Scientist: The target is an HxlR-type helix-turn-helix protein from Alphaproteobacteria: MKPRGGHISDSCRPISEILSRIGDKWTSLIITRLTEGPLRFNELKRQVHGISQKVLTATLRGLERDGFIERRVEPTVPPAVEYSLTPFGRELAEPLMALTRFALVNSQRMEAARQAYDERNGTPFTEASKPRRPMRLGMN

The starting design is a 73-residue minibinder: GPPPPLTPEEEERNEEIVDLAVPYVMLYSGNRGEFPSAKDREELREELREFLRENRDNRGEALRELFDRVEAQ

This is the structural model for those sequences.
């Protein structure tokens, strides 16, 4: 027996799940690319650097399921699938772009704060890709 | 003199920044609801790459100023 109206179960549970889904890195990258216009799957895969086909597929399905994008099959040979933002997806793009702006502008500030914290607290290593002792130009 | 070449890590980071910044700049450049051409988008990508190279040491502040100007349009 399905709930009448569905409104109670929707309002009581999904907010934290919604935040988890829209807080995903790939969601932000895909939504912001689609603000520039519809894109086909392979175009998205190229423009969202580092995303695997499996992750792109799953993310697009989730975004479509949440009503942020729509999928259109063009009757070409072979058939072409395009993804575009719905009006709801365009609403989501605004806060996501604000967060992206914050990250772009403040990434060095955050890294400096993390390093200061690690120095005060003796926190063990960051990623192995960084030099163990920084090699500065003109030093060592 | 010319700045030193970017490290591979810096190149990867700059490409990520460009990927994220292009749609932001395009949104405020009067392309709201319209699609930029592939040529316009590639030109913007190259301009942003140069911008990041020129502002290697003050990337955050430079991006703040760029975004402030774009938003004021």
């Amino acid at each position: 027996m399905k709930p009448r109206g569905g409104h109670i179960s929707d309002s009581c549970r999904p907010i934290s799940e919604i935040l988890s889904r829209i807080g995903d890195k790939w969601t932000s990258l895909i939504i912001t690319r689609l603000t520039e216009g519809p894109l086909r799957f392979n175009e998205l895969k190229r423009q969202v650097h580092g995303i695997s086909q499996k992750v792109l597929t799953a993310t697009l399905r989730g975004l479509e399921r949440d009503g942020f994008i729509e999928r259109r099959v063009e009757p070409t040979v072979p058939p072409a699938v395009e993804y575009s933002l719905t009006p709801f997806g365009r609403e989501l793009a605004e806060p996501l772009m604000a967060l992206t702006r914050f990250a772009l502008v403040n990434s060095q500030r955050m890294e400096a704060a993390r390093q200061a914290y690690d120095e005060r607290n003796g926190t063990p290593f960051t990623e192995a890709s960084k030099p163990r002792r920084p090699m500065r130009l003109g030093m060592n | 003199g010319p700045p030193p070449p970017l490290t591979p890590e810096e190149e990867e980071r700059n490409e990520e920044i460009v990927d994220l910044a292009v749609p932001y700049v395009m949104l405020y450049s009067g392309n709201r609801g319209e699609f930029p051409s592939a040529k316009d988008r590639e030109e913007l990508r190259e301009e942003l790459r140069e911008f990041l190279r020129e502002n290697r040491d003050n990337r955050g502040e430079a991006l703040r100023e760029l975004f402030d100007r774009v938003e004021a349009q």

Where do they meet?

Colleague: Every structure and outcome here is computed, not measured. The binder's first and third helices lie against a helical surface of the target, where nonpolar M97, L104 and V105 sit among charged R33, E36 and R101. Each round is compared with the reference, the best design so far.

Scientist: How does D19T/L20I/Y24W/G60M affect binding?

Colleague: Predicted binding suffers badly. In the reference, binder D19 forms a salt bridge with target R33, L20 rests on L29, T100 and L104, Y24 lies against M97 and hydrogen-bonds to R101, and the G60 backbone bonds to Q108. The variant has no reliable pose, so no single swap can be blamed.

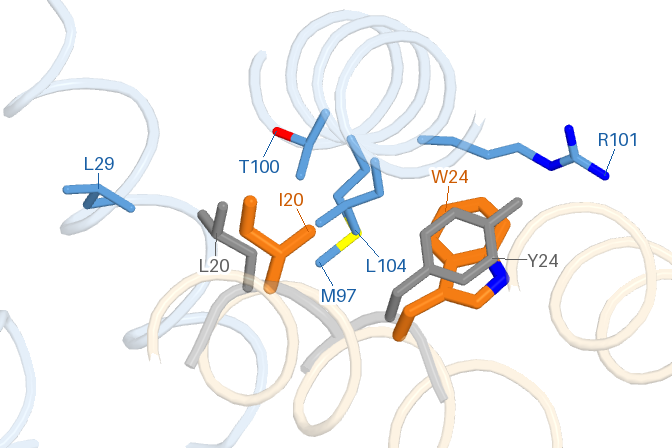
L20I and Y24W on the reference pose near target L29, M97, R101 and L104, with old side chains gray, new ones orange and target residues blue. Dashes in these pictures mark polar contacts in a single prediction; the discussion ignores those that don't recur across predictions.

Scientist: Any benefit from E16Y/I17L?

Colleague: No predicted benefit, no harm. In the first helix, binder E16 only grazes target K25, whereas tyrosine settles against K25 and L29. Leucine at 17 meets L104 as isoleucine does. The added packing brings no clear gain, so the reference stays.

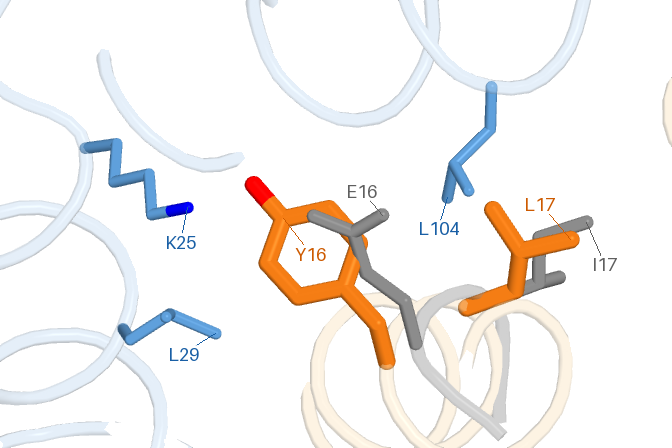
E16Y and I17L with target K25, L29 and L104.

Scientist: Does E9D/D19S outperform the reference?

Colleague: No, they are predicted to perform alike. Binder position 9 has no lasting target contact with either acid. Serine at 19 trades the salt bridge to target R33 for a backbone hydrogen bond, which suggests that charge pair is dispensable.

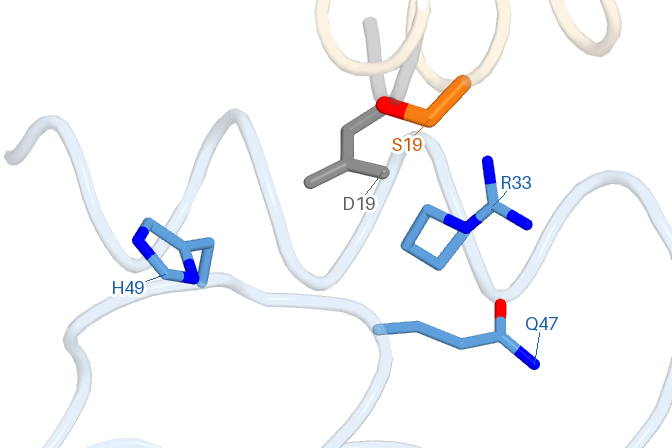
D19S with target R33, Q47 and H49.

Scientist: Should I17K/P36L be considered a downgrade?

Colleague: No, it is essentially a lateral move in the predictions. Binder K17 still lies against target L104, presumably using the hydrocarbon stretch of its side chain. In the loop, leucine gives up P36's contact with target E36, at little apparent cost.

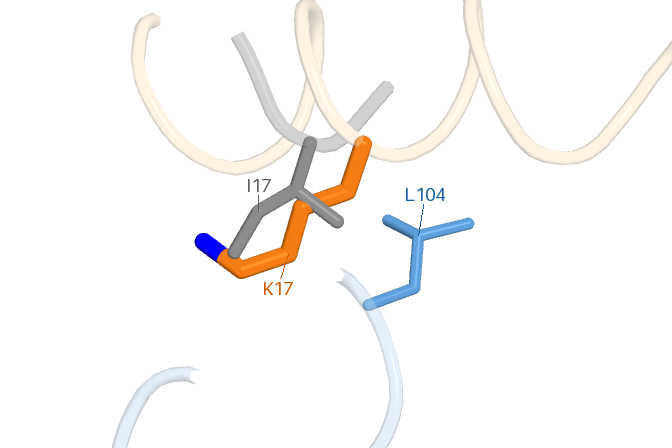
I17K with target L104.

Scientist: Does E16A/G60R gain or lose affinity?

Colleague: It loses a great deal of predicted affinity, and no dependable pose emerges. Binder E16 hardly touches the target, so suspicion falls on G60 in the third helix. Its backbone comes close enough to bond with target Q108, and arginine may not fit there.

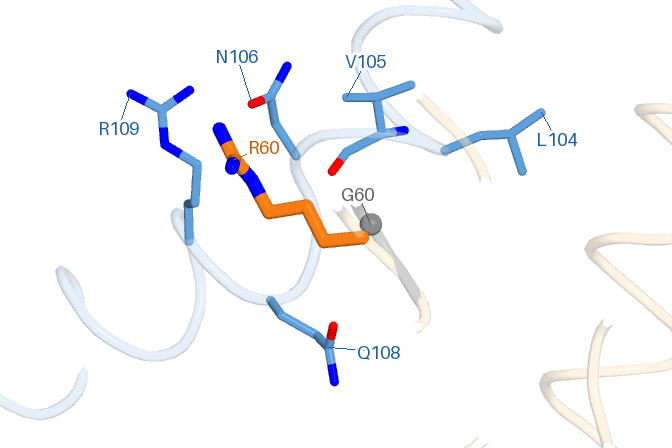
G60R on the reference pose, with target L104, V105, N106, Q108 and R109.

Scientist: Is L27F/R59Q likely to strengthen binding?

Colleague: Yes, the predicted gain is large. Binder L27, in the first helix, reaches only target M97, while phenylalanine spreads across T35, R90, A93, E94 and M97. Glutamine at 59 barely meets Q108, which the arginine leans on. The ring covering more surface is the plausible cause, though the swaps come together. This becomes the reference.

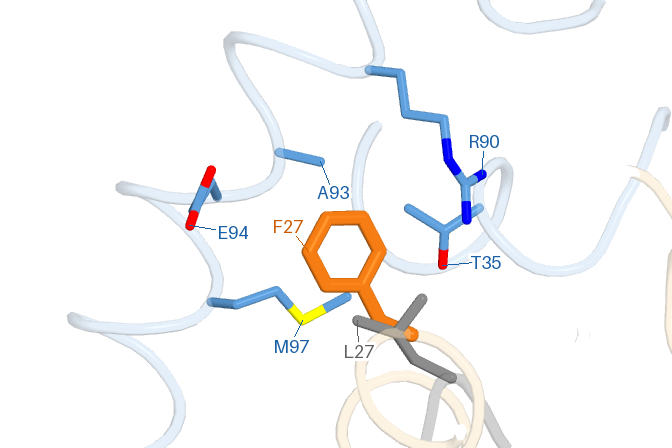
L27F with target T35, R90, A93, E94 and M97.

Scientist: What does P23A/R56P do to binding?

Colleague: Predicted binding is about unaltered. Binder P23 sits against target T32 and E36, which the smaller alanine only brushes. In the loop before the third helix, R56 has no steady partner, while proline makes a backbone hydrogen bond to target Q108. Loss and gain may cancel, and the reference stays.

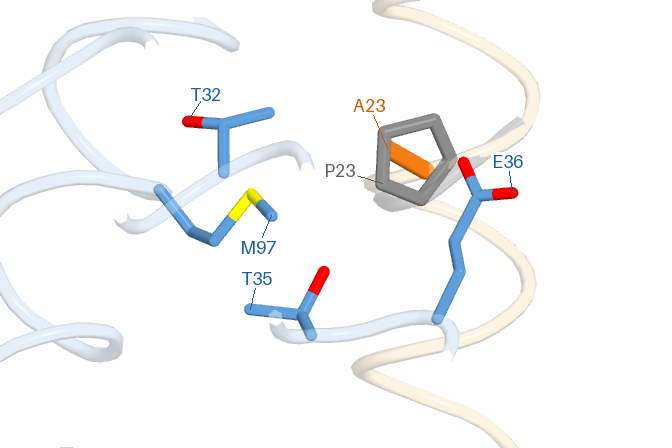
P23A with target T32, T35, E36 and M97.

Scientist: Is anything gained from I17L/G33D/G60P/D68E?

Colleague: Nothing, it is predicted to be a severe liability, with no trustworthy pose. In the reference, binder I17 touches target L104, loop residue G33 has no steady contact, G60 skims V105, and D68 pairs with R101. I17L is tolerated earlier and D68E keeps the charge. Proline might distort the helix at 60, but that is an inference.

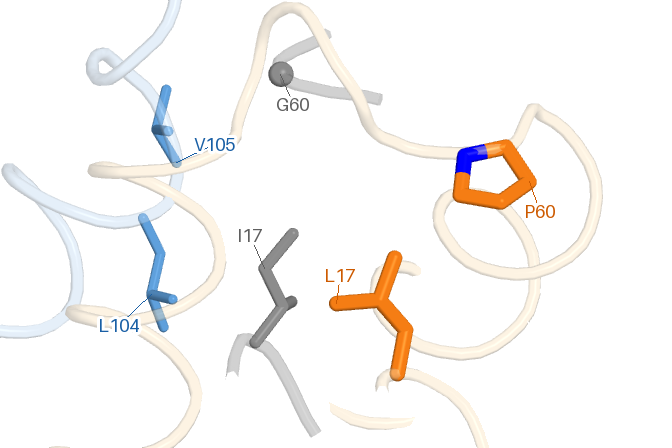
I17L and G60P on the reference pose, with target L104 and V105.

Scientist: Does F27R/F67L beat the reference?

Colleague: No, it is predicted to underperform by a wide margin. Binder R27 gains a salt bridge to target E94 and keeps M97, but loses the ring's contacts with T35, R90 and A93. In the third helix, F67 spans R101, L104 and V105, while leucine reaches only R101. Either loss of aromatic packing could be responsible.

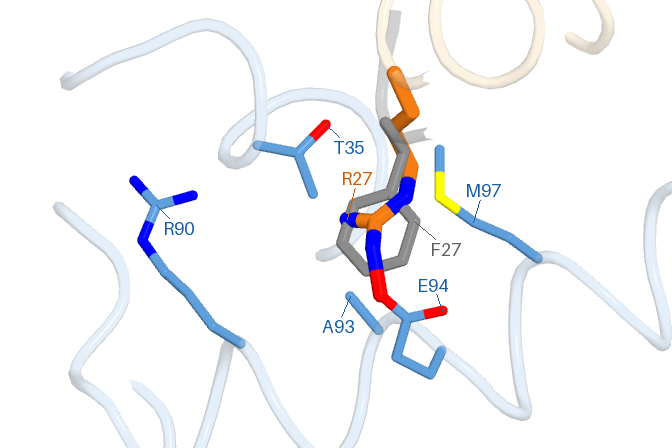
F27R with target T35, R90, A93, E94 and M97.

Scientist: Would E12R/Y28Q/N31K/R56P be a downgrade?

Colleague: No, a predicted upgrade. Binder N31, in the first helix, has no steady partner, but lysine forms a salt bridge with target E94 while the F27 ring stays. P56 again bonds to Q108 through the backbone. Q28 gives up tyrosine's contact with M97, and position 12 stays out of contact, though neighbouring R13 gains a hydrogen bond to target S107. The new polar links may share the credit. This is now the reference.

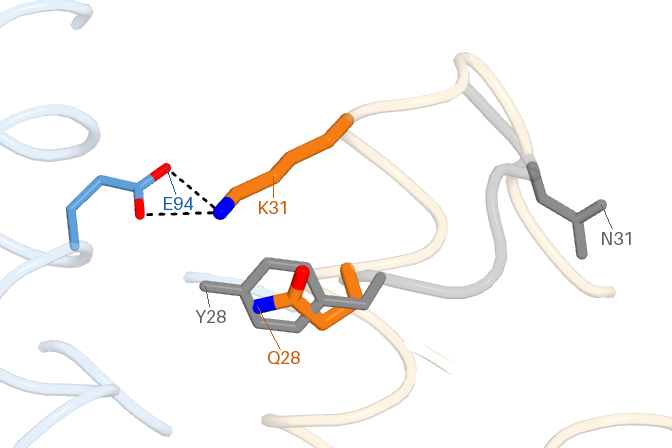
N31K and Y28Q with target E94, the old binder laid onto the new pose.

Scientist: Does affinity rise or fall with G60F/L63W?

Colleague: Predicted affinity falls sharply. Phenylalanine at binder position 60 presses on target V105 and R109, where glycine only skims the surface. Tryptophan at 63 meets V105 instead of leucine's partner, L104. Binder I17 also loses L104, and R13 loses S107. The added bulk probably wedges the helices apart.

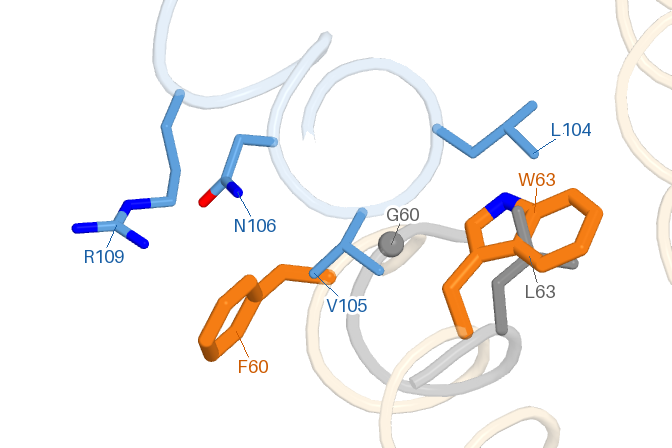
G60F and L63W with target L104, V105, N106 and R109.

Scientist: Is I17L/F67Y likely to tighten binding?

Colleague: No, it probably weakens it greatly. Binder L17 keeps target L104, but tyrosine at 67 loses it, retaining R101 and V105. The binder's R13 also loses its bond to S107. Since I17L is tolerated in an earlier background, the tyrosine is the likelier cause, its hydroxyl perhaps ill suited to this nonpolar spot.

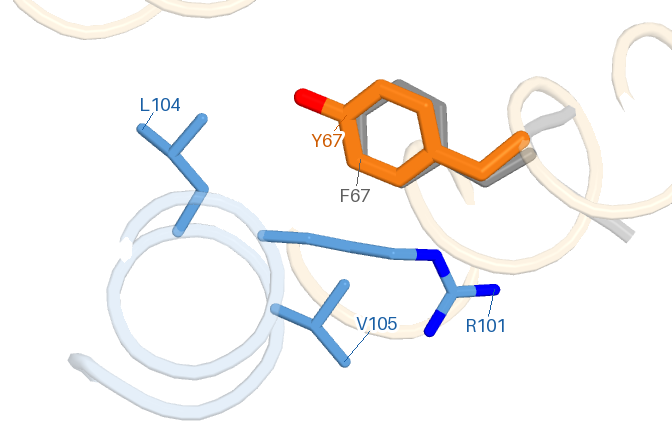
F67Y with target R101, L104 and V105.

Scientist: How would you characterise P23A/F27W?

Colleague: Favourable, as predicted binding improves. Tryptophan at binder position 27 keeps the ring's packing on target T35, A93, E94 and M97 and adds a hydrogen bond to E94, which phenylalanine cannot offer. A23 again loosens contact with T32 and E36, and the pose shifts. P23A belongs to an earlier neutral pair, which points to the tryptophan without isolating it. Both carry forward in the new reference.

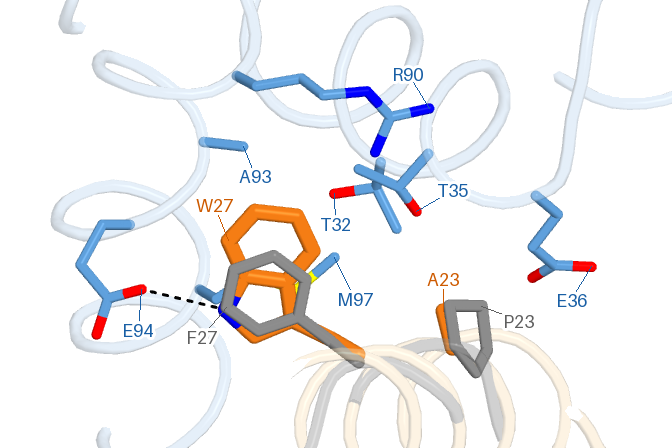
F27W and P23A with target T32, T35, E36, A93, E94 and M97, the old binder laid onto the new pose.

Scientist: Does Q59H/F67L bring any benefit?

Colleague: None, it is a major predicted liability. Histidine at binder position 59 still touches and hydrogen-bonds to target Q108. Leucine at 67 again keeps R101 but loses L104 and V105, and the pose moves. The repeated loss suggests leucine is too small to span that patch.

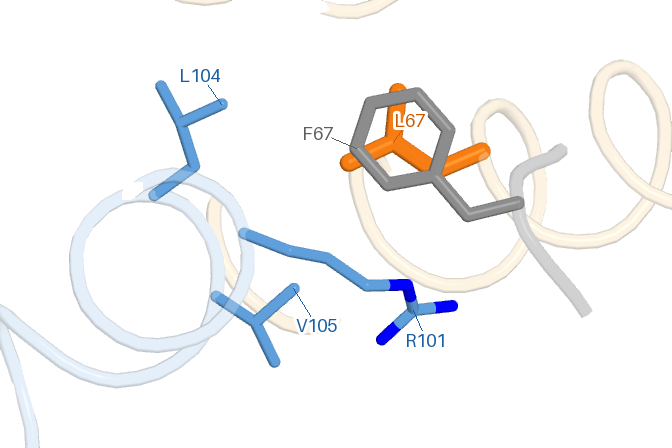
F67L with target R101, L104 and V105.

Scientist: Does D19A/V25T/D40E/R64K do better than the reference?

Colleague: No, the two are predicted to perform alike. Binder position 19 barely reaches target R33 either way. T25 and E40 drop the contacts that V25 and, faintly, D40 make with M139 in the target's tail. K64 keeps arginine's packing on V105 without its close approach to the like-charged R109. The pose shifts, but these look like forgiving positions. The reference stays.

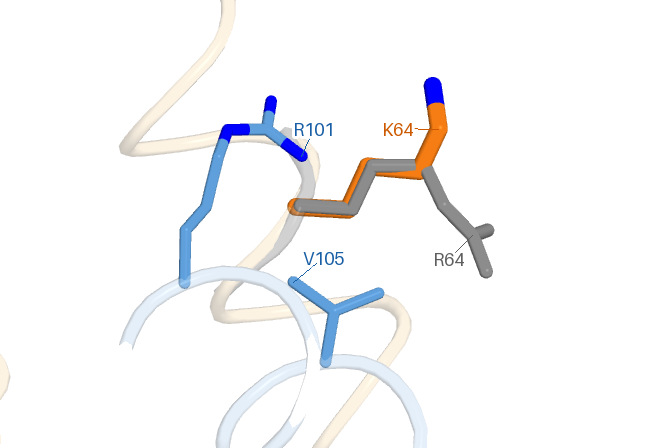
R64K with target R101 and V105, the old binder laid onto the new pose.

Scientist: Should L20Y/E47Q/P56T/F67Y count as a downgrade?

Colleague: Yes, a steep predicted downgrade. Binder Y20 keeps target T100 and adds L29 and T32, but loses leucine's contact with L104. Y67 loses L104 too. In the second helix, Q47 drops glutamate's hydrogen bonds to the backbone of target L137 and G138, while T56 keeps the backbone bond to Q108. The pose shifts, and uncovering L104 is one plausible cause among several.

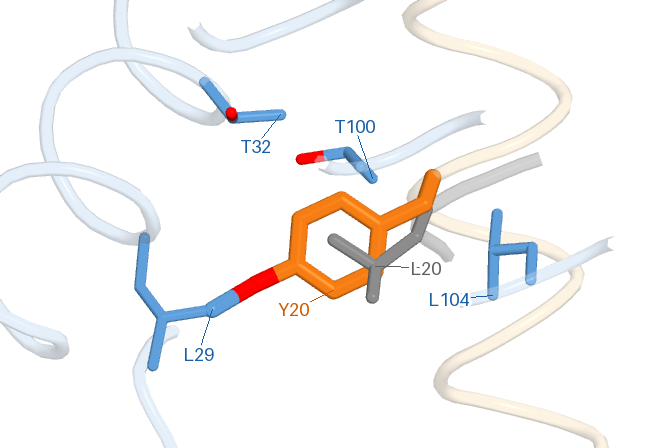
L20Y with target L29, T32, T100 and L104.

Scientist: Which design comes out best overall?

Colleague: The one from the P23A/F27W round, with a confidently modelled interface and far better predicted binding than the start. It carries E12R/P23A/L27W/Y28Q/N31K/R56P/R59Q: GPPPPLTPEEERRNEEIVDLAVAYVMWQSGKRGEFPSAKDREELREELREFLRENPDNQGEALRELFDRVEAQ

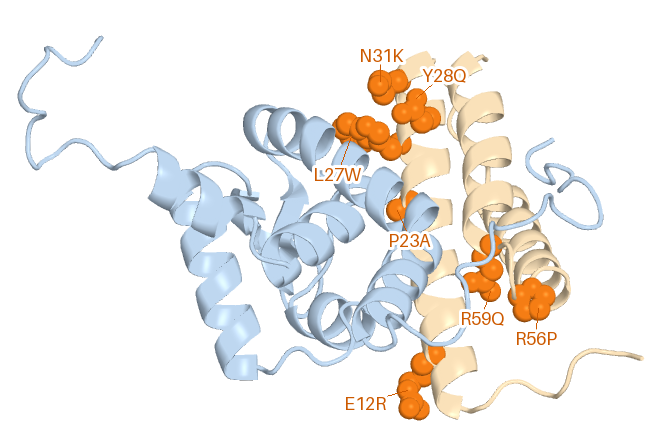
The final complex, with the target pale blue, the binder pale orange and side chains that differ from the start as orange spheres.

Scientist: So what does this target want from a binder?

Colleague: The predictions favor a large aromatic at binder position 27, covering target T35, A93, E94 and M97, ideally tryptophan with its hydrogen bond to E94. Lysine at 31 pairs with the same glutamate. They also favor nonpolar cover around target L104 and V105, from binder L20, L63 and especially F67, with Y24 against M97 and R101.

Around that core, binder D68 and E71 offer acids to target R101, the backbone at 56 and 59 bonds to Q108, and R13 bonds to S107. The second helix holds the target's tail through L44, E47, L48 and F51, though those contacts are little tested. Binder positions 17 and 19 appear tolerant.

The predictions argue against replacing G60 or F67, enlarging L63, or exchanging L20. Every variant doing so fares much worse, although each carries other swaps too. They favor keeping glycine where the helices run close, and adding polar links while preserving the aromatic packing.